# Nanobody recognition of a Paenibacillus BC1872 family protein

The target is a BC1872 family protein from Paenibacillus, possibly a single domain of it. Its binding site spans a helical region, a pair of strands and nearby loops.

Target sequence: MTRDEVIAKWNSMSPRERDAWVAMDVMKYNIERKIGEFGPEFLVLKPHEAINWMTHSVQFSPTTDIAAAWEVIDKLSKTHFTETAMTQLDDGSWGWMARFILAEGEPCWMKGYRMTAATAQEAICLAALIATQGEGIEHEQ

Starting nanobody: QVQLVESGGGLVQAGGSLRLSCAASGFTVSLVSTYWYRQAPGKEREWVAAIFNLDDKTEYADSVKGRFTISRDNAKNTVYLQMNSLKPEDTAVYYCYVDSPESYWGQGTQVTVSA

Predicted structure:
Amino acid sequence: MTRDEVIAKWNSMSPRERDAWVAMDVMKYNIERKIGEFGPEFLVLKPHEAINWMTHSVQFSPTTDIAAAWEVIDKLSKTHFTETAMTQLDDGSWGWMARFILAEGEPCWMKGYRMTAATAQEAICLAALIATQGEGIEHEQ
Amino acid sequence: QVQLVESGGGLVQAGGSLRLSCAASGFTVSLVSTYWYRQAPGKEREWVAAIFNLDDKTEYADSVKGRFTISRDNAKNTVYLQMNSLKPEDTAVYYCYVDSPESYWGQGTQVTVSA
């Protein structure tokens, strides 16, 4: 997906859909679907820590939970430099930026997409989706 | 402005087929999850089928699995429900629905399956 396609899809999603997208495509977690009273629900399935042949559903809400967003950073930091900071948004309000910069190969400071959002969690998640969707993504100068 | 307009309903004999259409305007249908619900007289509205924007996968209620197929035509910005092997129990008003970023319902289309 291109950067603009990722952004358009993200903007059309609910928080639950965004969390599921990060879980599936960034974290590579398995997802179970069901239809709830207020739309789709997505259950993130992780291996049970004490019982190695079982999985259990967990809450994973990286778009709203900073601890879950940090799991995203931890996963990508194995292959990317991570950058996040407060920044001014296009409408003049203060928000957050995030960028994941591939650490392998040539110096790549200009190759990561800088993504912005109202919260750090959202910026991290959107930048992580950009970094993992891969195809046709051009680095911002 | 988001609008959903259902069409394709009608009267059909048991064992017959219909294809419902949900024409969307005000958003791109491939970017959102789309659902079909139905409501029979005197009953609560129930979910029938879904196509998810997350990965384009489809899911169905157990009562319609193998008989109904949800699909999308991105060029026409339209979602379809192909209904085969129709039964009298499928008689209902059928609605298309999206819930992201806000909830929108179509006005519904009547499907009547006669014995």

Numbering runs sequentially along each chain rather than by an antibody convention. All structures and effects on binding described here are computed, not measured.

Initially, the binder's Phe52 lies against target Arg33, Ile35, Pro40 and Phe42, while its Leu54 meets Ala20, Trp21, Met24 and Phe42. Each step mutates the parent, the best design so far.

## 1. L31Y + F52L + L54A

These mutations in CDR1 and CDR2 are predicted to weaken binding greatly, and the parent stays. No reliable pose emerges. Binder Leu31, which touches target Ala8 and Lys9, grows, while Phe52 and Leu54 both shrink. Lost hydrophobic contact is a plausible cause, though no single mutation can be blamed.

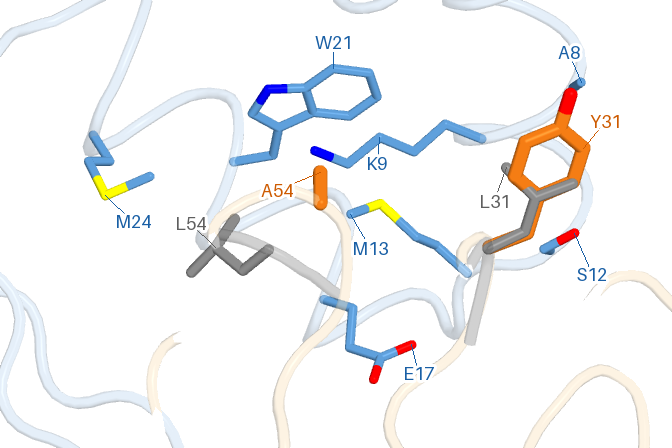
L54A and L31Y laid onto the parent's pose near target Lys9, Trp21 and Met24, with old side chains gray, new ones orange and target residues blue. These views use one predicted model apiece and draw its polar contacts as dashes; the discussion ignores those that don't recur across predictions.

## 2. S33N + F52R + D99N

With one mutation in each CDR, binding is predicted to weaken sharply, so the set is dropped. The variant cannot be placed with confidence. In the parent, binder Ser33 hydrogen-bonds to target Glu17, while Asp99 is peripheral. Arginine at 52 would bring charge to a largely nonpolar patch beside target Arg33, a likely mismatch.

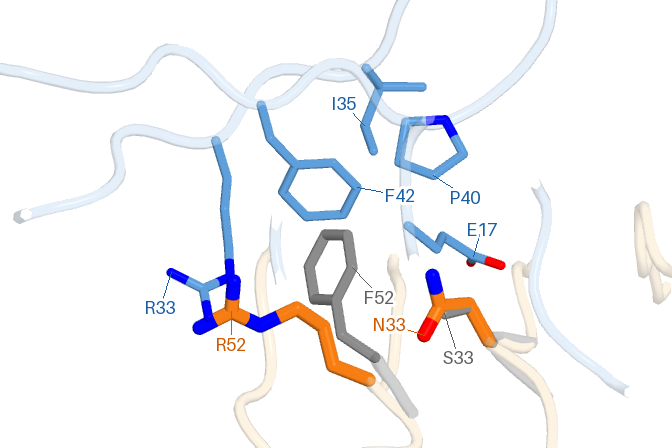
F52R and S33N laid onto the parent's pose near target Glu17, Arg33, Ile35 and Phe42.

## 3. Y35T

This CDR1 mutation is predicted to strengthen binding and gives a new parent. The binder's tyrosine touches target Ile35 and Pro40; threonine keeps only Ile35. Nearby, binder Ser33 now reaches Pro40, Ala50 reaches Ile35, and Asp55 reaches Met24. Removing the ring apparently lets the surrounding surface settle closer.

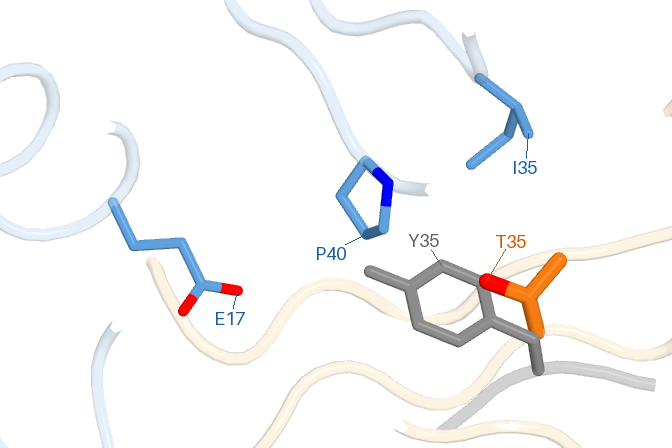
Y35T with target Glu17, Ile35 and Pro40.

## 4. F52L + N53L

This CDR2 pair is predicted to leave binding essentially unchanged and is not kept. Binder Leu52 retains target Arg33 and Pro40 but loses Ile35 and Phe42. Leu53 trades a backbone hydrogen bond to target Lys9 for packing against Lys9 and Met13, and framework Tyr37 gains hydrogen bonds to the target backbone at Glu37 and Gly39. Gains and losses may cancel. F52L is thus tolerable here, and need not explain step 1.

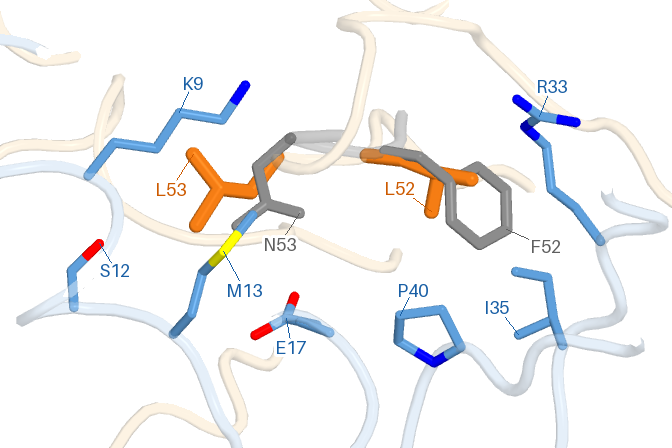
F52L and N53L with target Lys9, Met13, Arg33, Ile35 and Pro40.

## 5. S100L

Leucine at this CDR3 position is predicted to weaken binding severely, and serine is retained. Binder Ser100 hydrogen-bonds to target Glu17 and the backbone of Ser12 and Ser14. Leucine, lacking a hydroxyl, merely rests against Ser12. The pose shifts, and contacts with target Arg33, Ile35 and Pro40 are lost, suggesting that the small polar residue helps position the whole binder.

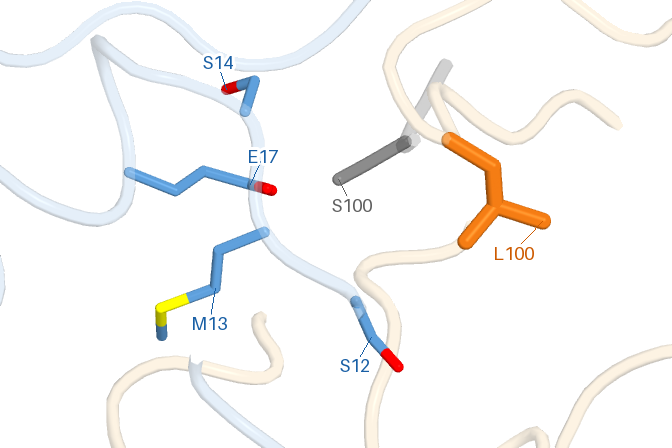
S100L with target Ser12, Ser14 and Glu17.

## 6. T35R + N53R + K57G

Predicted binding weakens drastically with these CDR1 and CDR2 mutations, which are discarded. No dependable pose remains to inspect. The new arginines replace binder residues facing target Ile35 and Lys9, so crowding and charge repulsion are both possible. Glycine also removes the side chain that lies along target Arg33.

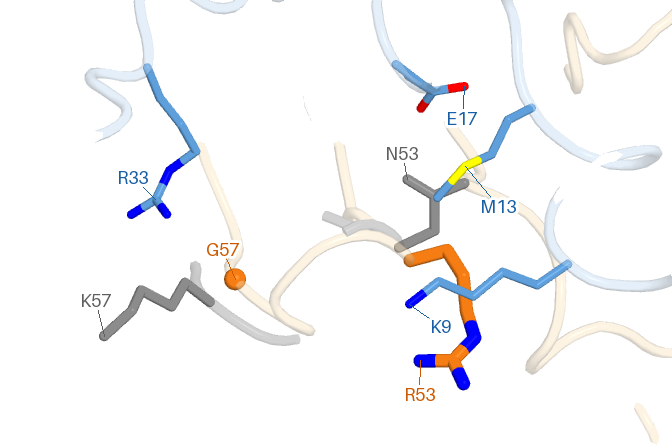
N53R and K57G with target Lys9, Met13 and Arg33.

## 7. T35S + A50V + E59S

This CDR1 and CDR2 combination is predicted to weaken binding greatly, leaving the parent in place. The pose is again uncertain. Binder Thr35 and Ala50 both touch target Ile35, and shrinking one while enlarging the other may spoil the fit. Binder Glu59 only grazes target Arg33, but a contribution from its lost charge cannot be excluded.

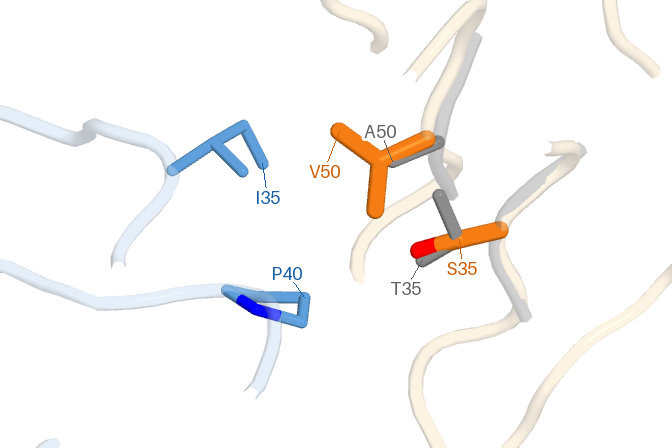
T35S and A50V with target Ile35 and Pro40.

## 8. N53L + P101R

Together, these CDR2 and CDR3 mutations are predicted to strengthen binding, and both are carried forward. As in step 4, binder Leu53 packs against target Lys9 and Met13, and Tyr37 engages the backbone of Glu37 and Gly39. Where Pro101 hardly reaches the target, Arg101 hydrogen-bonds to the backbone of Asn11 and pairs main chain to main chain with Ser12. Unlike proline, arginine has a backbone NH to donate. These gains seem to outweigh the nearby positive charge of target Arg18 and the loss of binder Ser100's bond to Ser12.

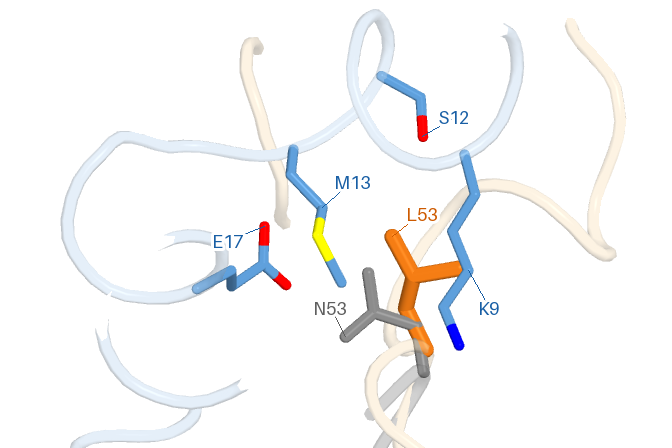
N53L with target Lys9, Ser12, Met13 and Glu17.

## 9. K57L + D99S + S103T

The prediction for this CDR2 and CDR3 set is stronger binding, so it becomes the parent. Replacing binder Lys57 with leucine removes a positive charge beside target Arg33, which may relieve repulsion. Ser99 gives up the aspartate's salt bridge with target Arg16 and its packing on Pro40, while position 103 has no lasting contact either way. The individual contributions are unresolved.

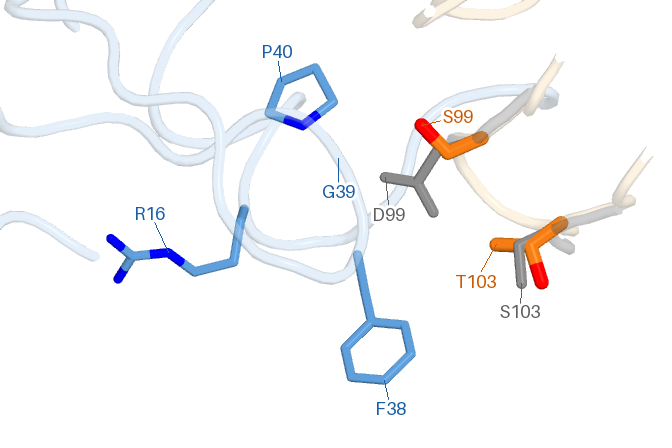
D99S and S103T with target Arg16, Phe38, Gly39 and Pro40.

## 10. D55E

Lengthening this CDR2 side chain is predicted to weaken binding dramatically, and aspartate stays. Binder Asp55 forms a salt bridge with target Arg33; with glutamate, no credible pose is found. Because the charge is unchanged, the position probably depends on the carboxylate's exact reach or on how aspartate shapes the loop.

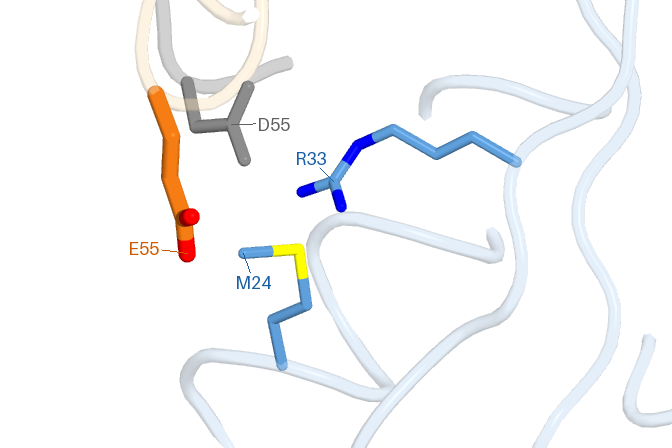
D55E with target Met24 and Arg33.

## 11. E102K

Reversing this CDR3 charge has no appreciable effect on predicted binding, and the parent is unchanged. Neither glutamate nor lysine makes steady contact with the target, which probably explains the indifference.

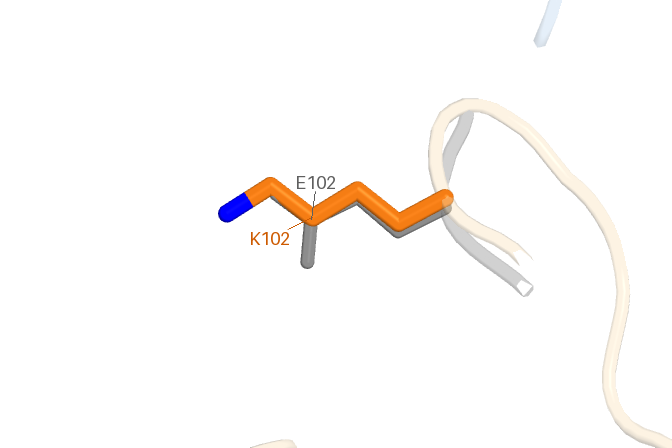
E102K, with no target residue near enough to be drawn.

## 12. L53I + L57S + T58I

These CDR2 mutations are predicted to weaken binding and are set aside. Binder Ile53 keeps the packing on target Lys9 and Met13, adds Glu17, and forms a backbone hydrogen bond to Lys9. Ser57 hydrogen-bonds to target Arg33, and position 58 stays clear of the target. Binder Arg101 loses its bond to Asn11, but otherwise the contacts do little to explain the decline.

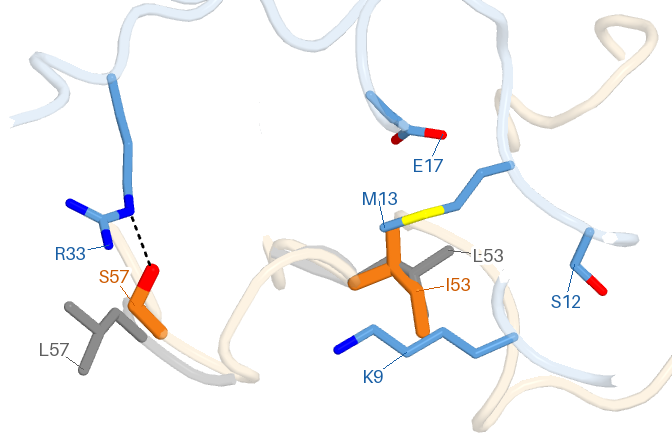
L53I and L57S with target Lys9, Met13, Glu17 and Arg33.

## 13. S33E + A50I

Binding is predicted to weaken steeply with this CDR1 and CDR2 pair, so neither mutation is kept. Binder Glu33 replaces a hydrogen bond to target Glu17 with a confrontation between negative charges. Ile50 still touches target Ile35, but binder Tyr37 loses its hold on Gly36 and Glu37. Repulsion, added bulk or both could be responsible.

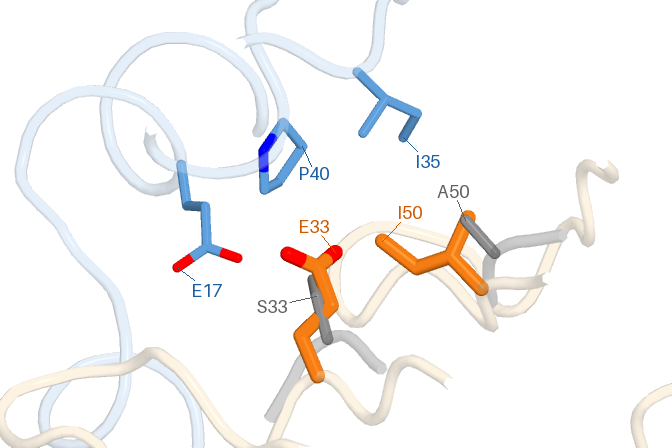
S33E and A50I with target Glu17, Ile35 and Pro40.

## 14. T35Y + R101T

This CDR1 and CDR3 pair is predicted to weaken binding greatly and is not adopted. The restored binder Tyr35 touches target Pro40, while the Ser33 and Ala50 contacts gained in step 3 disappear, consistent with the ring acting as a spacer. Thr101 only brushes target Asn11, Ser12 and Met13, without arginine's hydrogen bonds, so a free backbone NH alone appears insufficient.

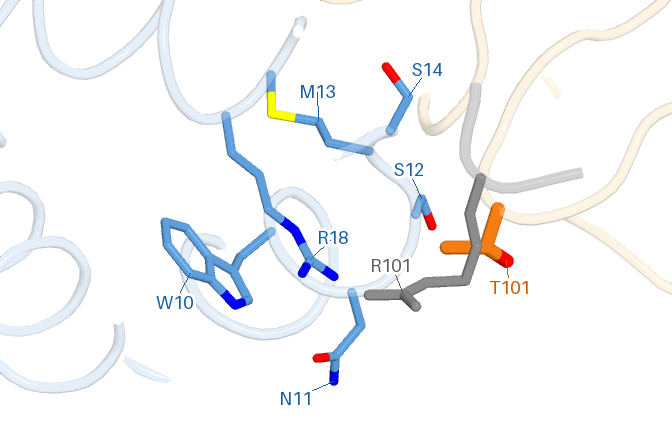
R101T with target Asn11, Ser12, Met13 and Arg18.

## 15. Y97K + R101G

The predicted result of these CDR3 mutations is much weaker binding, and the parent stands. Binder Tyr97 packs against target Phe38 and Gly39 and hydrogen-bonds to the Phe38 backbone, whereas lysine scarcely reaches them. Gly101 has no steady contact, and binder Tyr37 loses its bonds to Gly36 and Glu37. Both target loops appear to be held more loosely.

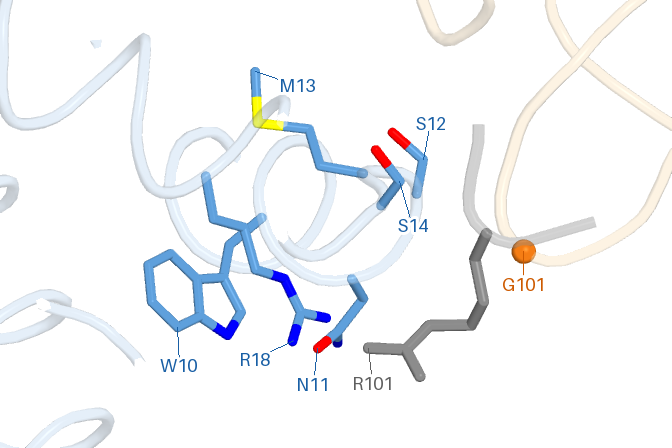
R101G with target Asn11, Ser12 and Arg18.

## The resulting design

The best design comes from step 9 and carries Y35T + N53L + K57L + D99S + P101R + S103T. It is predicted to bind far more strongly than the starting nanobody, with a confidently modelled interface.

Final sequence: QVQLVESGGGLVQAGGSLRLSCAASGFTVSLVSTTWYRQAPGKEREWVAAIFLLDDLTEYADSVKGRFTISRDNAKNTVYLQMNSLKPEDTAVYYCYVSSRETYWGQGTQVTVSA

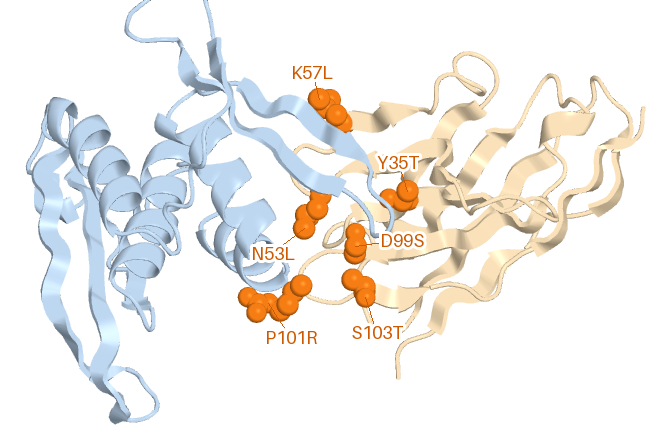
The final complex, with the target pale blue, the binder pale orange and side chains that differ from the start as orange spheres.

## What the target asks of a binder

The predictions favor a hydrophobic CDR2, with Phe52 on the target's Ile35, Pro40 and Phe42, Leu53 on Lys9 and Met13, and Leu54 against Ala20, Trp21 and Met24. Around target Ile35, they favor compact Thr35 and Ala50 beside framework Trp47.

Polar contacts appear to need a close fit. Binder Ser33 and Ser100 offer small hydroxyl side chains to target Glu17, and Asp55 pairs with Arg33. Binder Tyr37 and Tyr97 hold the target backbone from Gly36 to Gly39, while Arg101 holds it at Asn11 and Ser12. Position 102 tolerates either charge.

The clearest things to avoid are tyrosine at binder position 35, glutamate at 55 and leucine at 100. Evidence from combined mutations also argues, less firmly, against like charges facing target Glu17 or Arg33, extra bulk at 50, and shortening Leu54, Tyr97 or Arg101.